# A nanobody against a cupin domain

A glutamate sits among the strands of this cupin type-2 domain-containing protein, offering a negative charge at a site rich in aromatic rings and methionines. Every structure and outcome described here was computed by a structure prediction model, and binding was never measured.

Target sequence: MPKKLSDFPVHLGRGGLAATLPAFTGEMQWYEEYERLYPDDGAEGRLVSLHTFSSPWTMWEMHPKGHELVFCISGDLVLIRELPDGTEQRVALTAGDYAINPPGVWHTADVEGEASVVFITAGEGTCHRQRIPSDV

Starting nanobody: QVQLQESGGGLVQAGGSLRLSCAGSGRILNYLATAWFRQAPGKEREFVSSIFWKDGTTVYRDSVKGRFTIARDNAANAVYLQMNSLKPEDTAVYYCAAISYLLRFEYWGQGTQVTVSS

The two are predicted to dock like this:
């Protein structure tokens, strides 16, 4: 039976492995269980997921140990990166466009309407920080 | 899947206090963070405060820092926003949200009205 990527993410691992993960819940426990399933893959492990967004992201995110592919499959997404000098880089993505977040780069996103996005993430050690609106 | 319900809103005079509660039908400990946002009529929804579940780190927008305190009660599966020294500009519908790791989902409550009169 085919599976929806939004319901069942995929782990890409060493040796050409592609493995279906448990049903996605968004809970911390889901990610903790995932991290225990493939401990030896390290930076070679990639999480493949699909999510749909209808509003600006509320947090910044940073992946310290690998790259992340951000692939817009429908709608419009503005990827926002914080550069080392503290300035923002804005990358507009529409269907078929992708961008690659390098390790250590803080990023967030704005969405007008709706956007569906595939992520391929080397996510070990991912950090978060609160996004605080600057338009006060 | 968590379902969130805010309570504790109401009408209060400037300088007064209110305590908002955000209760979850599921375990809100299982998410990256709980946050409070507010929306006044004709304005964009704006961040107020957040607390990260793992380490208890708190964040506040500048205009509420020192007046509002976010806290959690793990036994009650709830997050609170203590709002002191309220000002008319704090008038808004206040929403709580549970935020997933990797920012894939945000679960939102229905909101509670806070009105601060002069």
């Amino acid at each position: 039976m085919p599976k929806k990527l939004s319901d069942f993410p995929v782990h890409l691992g060493r040796g050409g492995l592609a493995a279906t993960l448990p049903a996605f819940t968004g809970e911390m426990q889901w990610y903790e269980e995932y991290e225990r399933l493939y401990p030896d893959d390290g930076a070679e492990g990639r999480l493949v997921s699909l999510h749909t967004f209808s509003s600006p992201w509320t947090m910044w995110e940073m992946h310290p140990k690998g790259h992340e592919l951000v692939f817009c499959i429908s709608g419009d997404l503005v990827l926002i990166r914080e550069l080392p000098d503290g300035t923002e880089q804005r990358v507009a993505l529409t269907a078929g466009d992708y961008a690659i977040n390098p390790p250590g780069v803080w990023h967030t996103a704005d969405v007008e309407g709706e956007a569906s996005v595939v992520f391929i993430t080397a996510g070990e050690g991912t950090c978060h920080r609160q996004r605080i609106p600057s338009d006060v | 899947q968590v379902q969130l319900q805010e309570s504790g809103g109401g009408l209060v005079q400037a300088g007064g206090s209110l305590r908002l509660s955000c209760a979850g039908s599921g375990r809100i400990l299982n998410y990256l963070a709980t946050a409070w946002f507010r929306q006044a009529p004709g304005k964009e929804r704006e961040f107020v405060s957040s607390i990260f579940w793992k380490d208890g780190t708190t964040v506040y927008r500048d205009s509420v820092k020192g007046r509002f305190t976010i806290a959690r009660d793990n036994a009650a599966n709830a997050v609170y926003l203590q709002m002191n020294s309220l000002k008319p500009e704090d008038t808004a519908v206040y929403y709580c949200a549970a935020i997933s790791y990797l920012l894939r989902f945000e679960y939102w409550g229905q909101g509670t009205q806070v009105t601060v009169s002069s």

Numbering is sequential along each chain and follows no antibody scheme. In the starting model that glutamate, E68, formed a salt bridge with R104 in the binder's CDR3 loop. CDR1 lay along target G26 to M28, and CDR2 met target M59 and Q130. Each candidate was made from the running best, initially the starting nanobody, and compared with it.

## The CDR loops across the site

Candidate 1 carried Y31->W, V59->I, S100->T and F105->W, and predicted binding was far weaker. Binder Y31, S100 and F105 had all rested against target G26, and binder V59 against target Q130 and I132. Larger side chains may have crowded the G26 loop, but the model could not place this nanobody reliably.

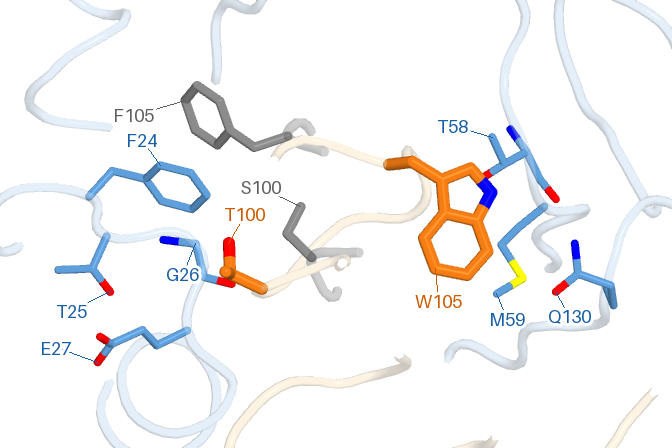
F105->W and S100->T are laid onto the earlier pose, with old side chains gray, new ones orange and target residues, including F24, G26 and M59, blue. These views use one predicted model apiece and draw its polar contacts as dashes; only those that persist from model to model count as bonds in the text.

With S50->D, F52->L and E106->K, candidate 2 had lower predicted affinity. Binder D50 kept the hydrogen bond to target Q130, and L52 still met target M59. Binder E106 had hydrogen-bonded to the backbone and side chain of target T58, whereas the lysine turned to target S55 and P56. Lysine cannot replace a carboxylate as an acceptor, which may have contributed.

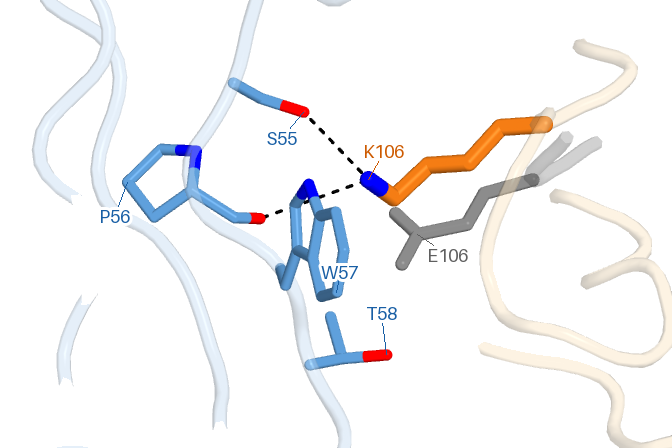
E106->K is shown beside target S55, P56, W57 and T58.

Candidate 3 combined N30->L, I99->F, L102->V and L103->E and was far inferior by the score. Binder L103 had nestled among target W57, M59, E61 and H128, but the glutamate made only glancing contact, perhaps repelled by E61. Binder positions 30 and 102 lost their backbone hydrogen bonds to target M28 and H128, respectively, while F99 stayed against target M59.

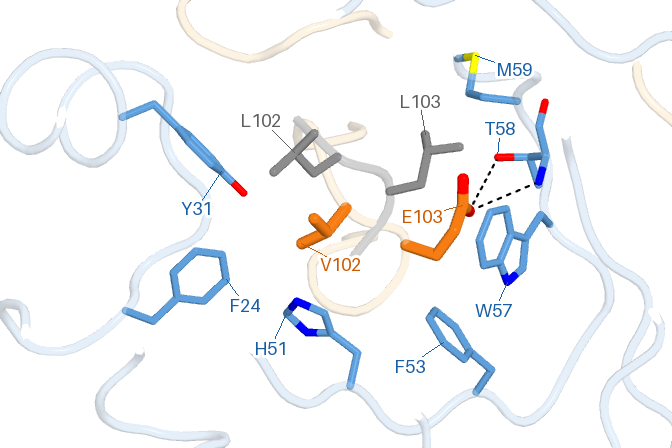
L103->E and L102->V appear with target F24, Y31, H51, W57 and M59.

N30->G, Y31->I, T57->S and F105->G, in candidate 4, were predicted to weaken binding. Binder F105 had covered target F24, G26 and H51, which glycine could not reach. The mutated CDR1 residues only grazed target M28, and binder position 57 made no lasting contact in either form. Lost packing along the F24 to M28 stretch was a plausible cause.

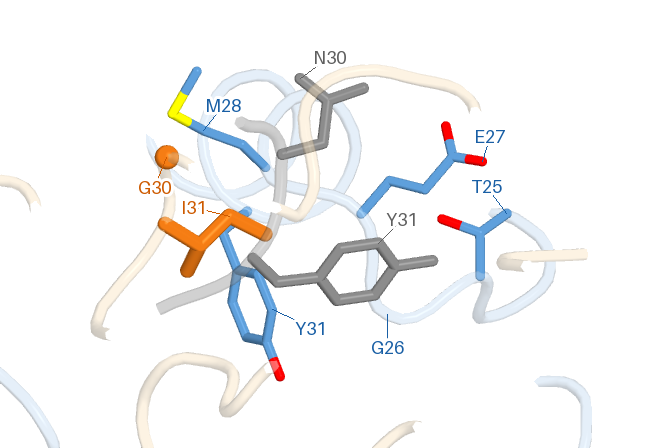
Y31->I and N30->G face target T25, G26, E27 and M28.

## The CDR3 tip between target Y31 and H128

Candidate 5 paired S50->A with Y101->F and was less likely to bind, by the model. Each mutation removed a hydroxyl. Binder F101 kept the ring's packing against target M28, Y31, T126 and H128 but lost the hydrogen bond to the T126 backbone, while A50 lost the bond to target Q130. Either loss could have mattered.

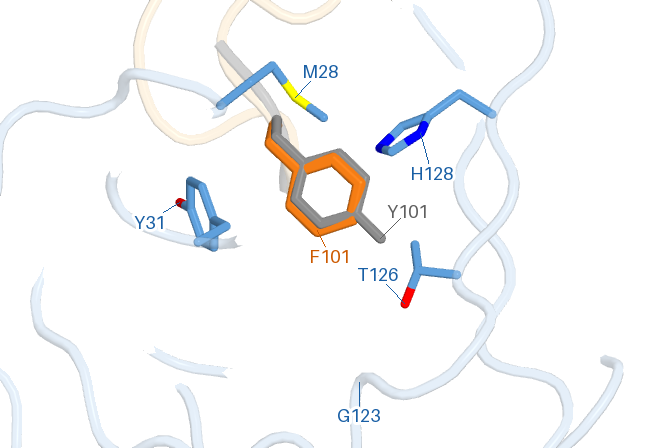
Y101->F sits among target M28, Y31, T126 and H128.

For candidate 6, with Y31->N, I99->V, L102->I and L103->Y, predicted affinity was much lower. The original CDR3 residues had made hydrophobic contacts with target Y31, W57 and M59, and binder Y31 had lain along target G26 and E27. No dependable pose emerged, so the new contacts could offer no explanation.

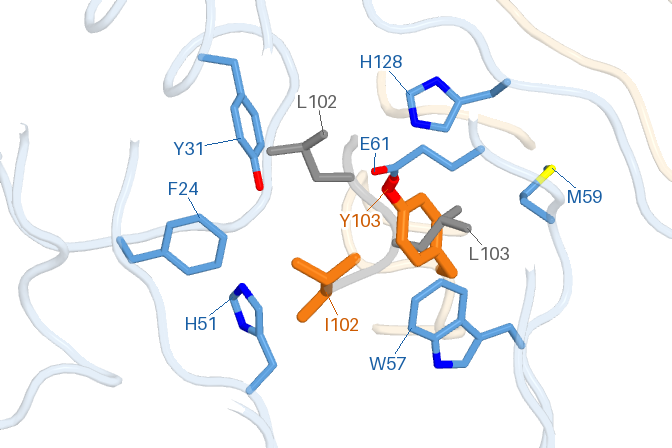
L103->Y and L102->I are drawn with target Y31, W57, M59, E61 and H128.

Candidate 7 introduced Y31->F, Y101->W and L102->I, and predicted binding was weaker. Binder F31 preserved the old contacts. W101 gained a hydrogen bond to target H128, but both it and I102 left target T126. The binder's unchanged L103 moved from target W57, M59 and E61 to H51, suggesting that the reshaped tip had unseated its neighbor.

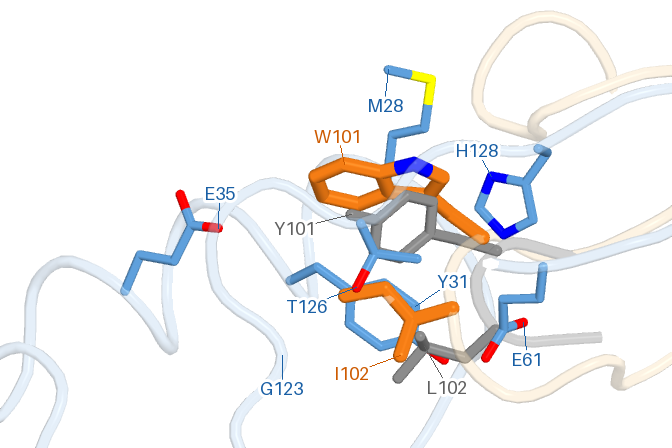
Y101->W and L102->I lie near target M28, Y31, T126 and H128.

Y31->H, F52->L, Y101->A and L103->I made candidate 8 far less likely to bind, by the model. Binder H31 kept target G26 and L52 kept target M59, but alanine gave up all the packing of the Y101 ring. Binder I103 relocated toward target F24, Y31 and H51, and L102 lost its backbone bond to target H128. The loop appeared to have slipped from its seat.

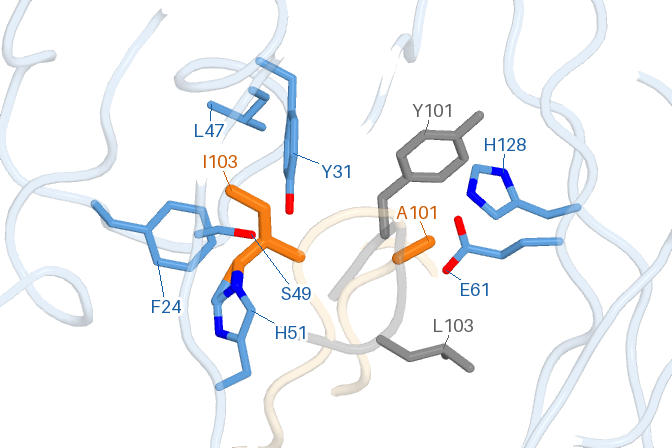
L103->I and Y101->A are shown with target F24, Y31, H51 and H128, the old binder laid onto the new pose.

Candidate 9, bearing F52->L, V59->I, Y101->I and L103->I, was inferior by the score. The mutated CDR2 positions held their contacts, but binder I101 no longer reached target T126 or H128, and I103 also left H128. New backbone hydrogen bonds to target E61 apparently did not compensate.

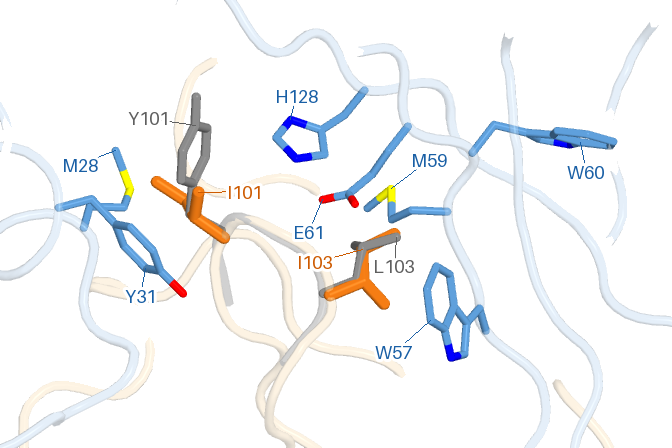
L103->I and Y101->I appear among target M28, Y31, W57, M59, E61 and H128.

## CDR1 and the stretch from target F24 to M28

Candidate 10 brought N30->G, A33->L and E106->G, and predicted affinity was lower. Binder G30 retained the backbone bond to target M28, and L33 added packing against target M59. However, G106 let go of target T58, and binder Y101 and L102 lost backbone bonds to target Y31 and H128. As in candidate 2, losing the glutamate's hold on T58 may have been costly.

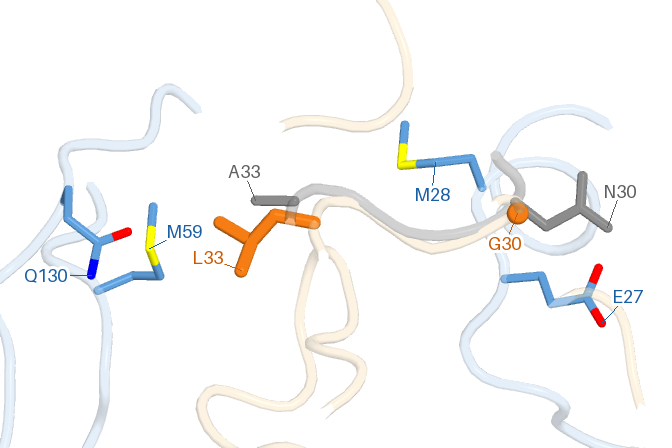
N30->G and A33->L are seen with target E27, M28, M59 and Q130.

Candidate 11 carried N30->G, Y31->L and F105->L, and predicted binding was stronger. Binder G30 kept its backbone bond to target M28, L31 stayed against target E27, and L105 stayed against target F24. Binder R27 gained a salt bridge with target E27, though that had also appeared in the inferior candidates 5 and 10. The contrast with candidate 4 suggested that smaller side chains suited this edge provided they still reached it. This became the running best, with all three mutations carried forward.

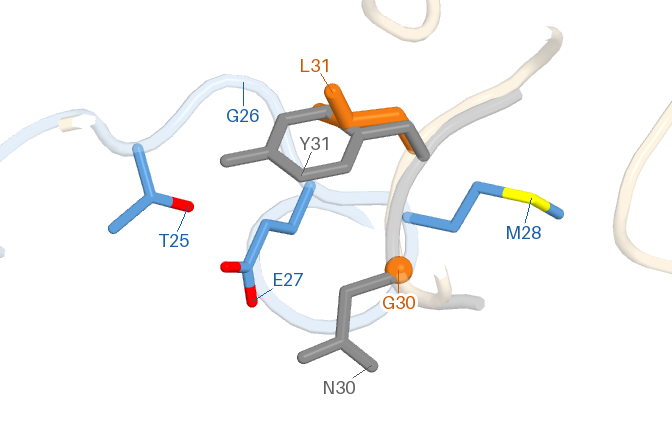
Y31->L and N30->G face target T25, G26, E27 and M28.

## CDR2 and CDR3 around target M59 and E61

F52->W and L102->I, in candidate 12, were predicted to weaken binding greatly. Binder W52 extended from target M59 to H128, R129 and Q130, while I102 reproduced the leucine's contacts. Binder L103 lost touch with target E61, but these changes did little to explain so large a drop.

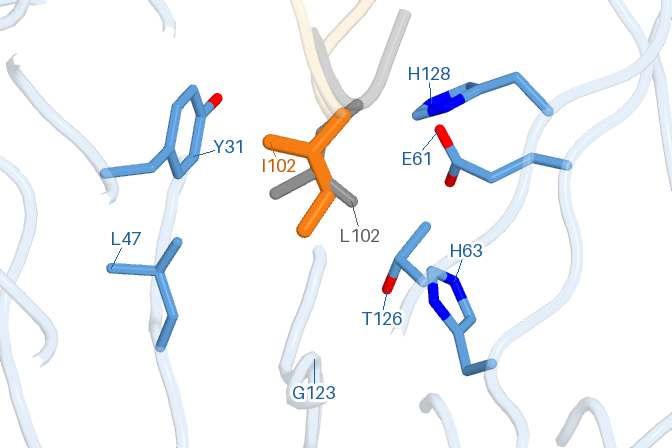
L102->I is surrounded by target Y31, E61, T126 and H128.

Candidate 13 combined L32->Y, F52->M and L103->Y and had far lower predicted affinity. Binder Y32 added a hydrogen bond to target H128. Y103 abandoned target W57 and M59 for H51, F53 and F119, and bonded to T121. Meanwhile binder M52 lost target M59, and binder S50 and V59 released target Q130. Accommodating the larger ring may have drawn CDR2 away.

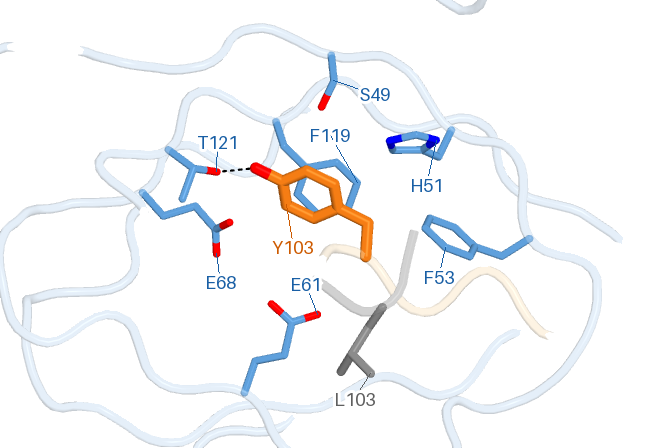
L103->Y is shown with target H51, F53, E61, F119 and T121.

With K54->E, Y101->N and R104->N, candidate 14 was far inferior by the score. Binder R104 had stretched past target F24, H51 and F119 to form salt bridges with E61 and E68. The short, neutral asparagine settled on target W57 and M59, which binder L103 vacated. N101 lost target T126, and binder position 54 remained out of contact. Lost charge pairing was a likely contributor, although it was not tested alone.

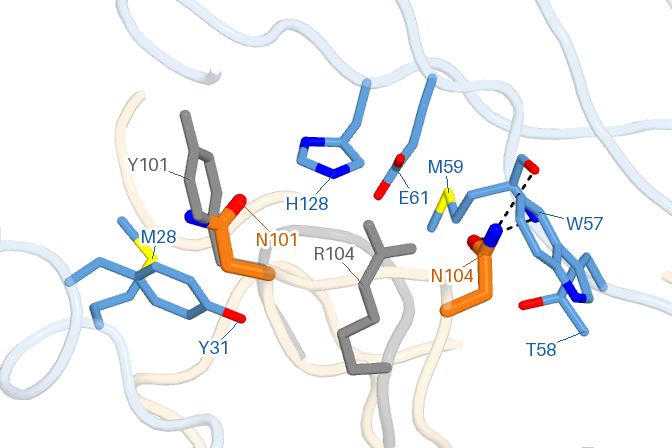
R104->N and Y101->N appear with target Y31, W57, M59, E61 and H128, the old binder laid onto the new pose.

## The surface around target H128

Candidate 15 paired R27->F with L102->S, and predicted binding was weaker. Phenylalanine could not maintain the salt bridge to target E27. Binder S102 still touched target Y31 but lost the contact with T126 and the backbone bond to H128. Either the missing charge or a shifted CDR3 tip could have been responsible.

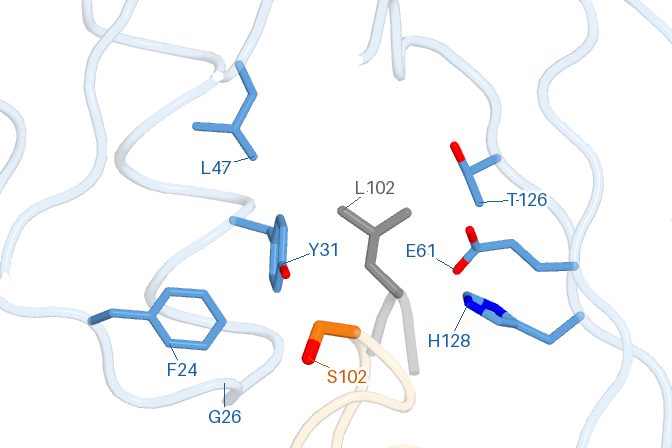
L102->S lies near target Y31, E61, T126 and H128.

Candidate 16 paired K54->G with L102->G, and predicted affinity was higher. Binder position 54 had no stable contact before or after. G102 gave up packing against target Y31 and T126 but, unlike serine, kept the backbone bond to target H128. Isoleucine had also kept that bond in candidate 12, so glycine may have offered something further, such as a less strained turn. Both mutations entered the running best.

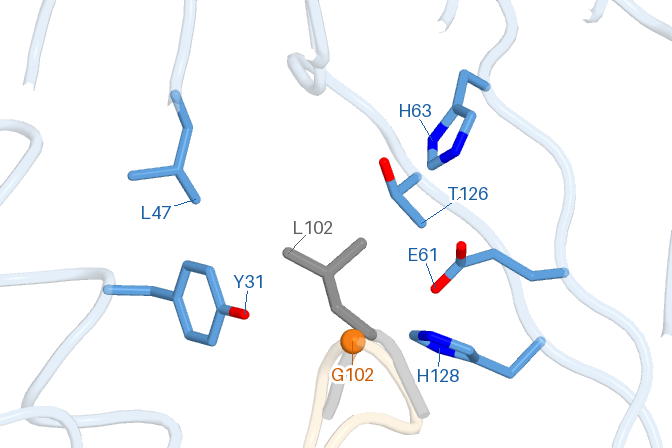
L102->G is drawn with target Y31, E61, T126 and H128.

L32->F, S100->G and Y107->K left candidate 17 much less likely to bind, by the model. Binder F32 added target M59 to its contact with H128, G100 only brushed target G26, and K107 lost a marginal contact with target T25. Elsewhere binder F52 left target R129 and L103 left target E61, while Y101 regained target H128. These mixed changes gave no clear cause, though another glycine may have made CDR3 too flexible.

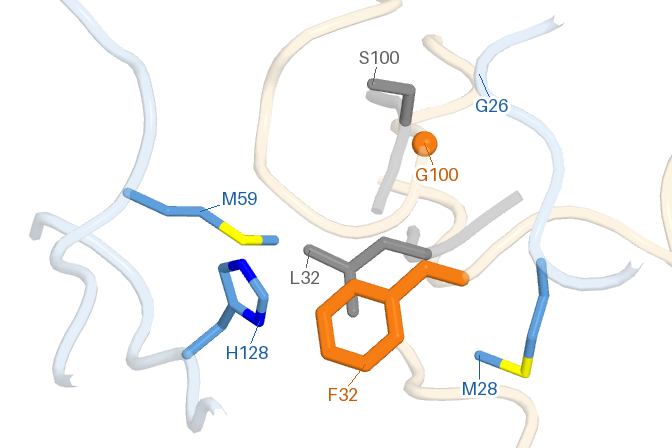
L32->F and S100->G sit beside target G26, M28, M59 and H128.

Candidate 18 introduced G30->N, T34->N, G54->K and L103->A and was superior by the score. Binder A103 kept target M59 and H128 while releasing W57 and E61, and binder L32 gained packing against M59. N30 lay against target M28 in place of the backbone bond, and binder positions 34 and 54 made no persistent contact. A small side chain at 103 may have let the loop settle more easily, but its effect was not isolated. All four mutations were kept.

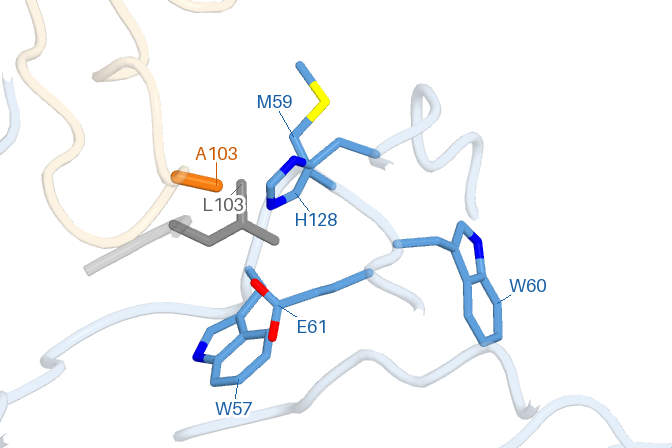
L103->A is shown among target W57, M59, W60, E61 and H128.

## The whole interface

Candidate 18 was the best design overall, with far stronger predicted binding than the start. Positions 30 and 54 had reverted, leaving Y31->L, T34->N, L102->G, L103->A and F105->L.

Final sequence: QVQLQESGGGLVQAGGSLRLSCAGSGRILNLLANAWFRQAPGKEREFVSSIFWKDGTTVYRDSVKGRFTIARDNAANAVYLQMNSLKPEDTAVYYCAAISYGARLEYWGQGTQVTVSS

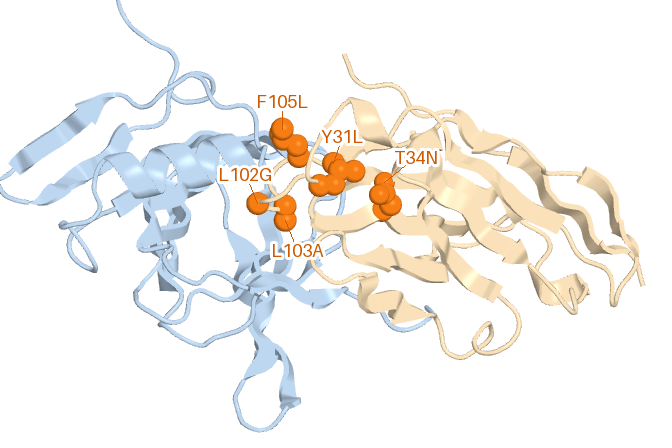
The final complex has the target in pale blue and the binder in pale orange, with side chains that differ from the start as orange spheres.

Because mutations always came in groups, the preferences at single positions are inferences. The predictions favored a CDR3 with tyrosine at 101 against target M28 and Y31, arginine at 104 paired with target E61 and E68, and glutamate at 106 hydrogen-bonded to target T58. Between these, they favored modest size: glycine at 102 with its backbone bonded to target H128, alanine at 103 against target M59 and H128, and leucine at 105 against target F24.

Outside CDR3, the favored design had leucine at 31 and 32, serine at 50 bonded to target Q130, and phenylalanine at 52 across target M59, R129 and Q130. Hydrophobic binder F47 and V59 covered target Q130 and I132.

The predictions disfavored every combination that replaced binder S50, F52, S100, Y101, R104 or E106. They also argued against valine, isoleucine or serine at 102, glutamate, isoleucine or tyrosine at 103, and the extremes of glycine or tryptophan at 105.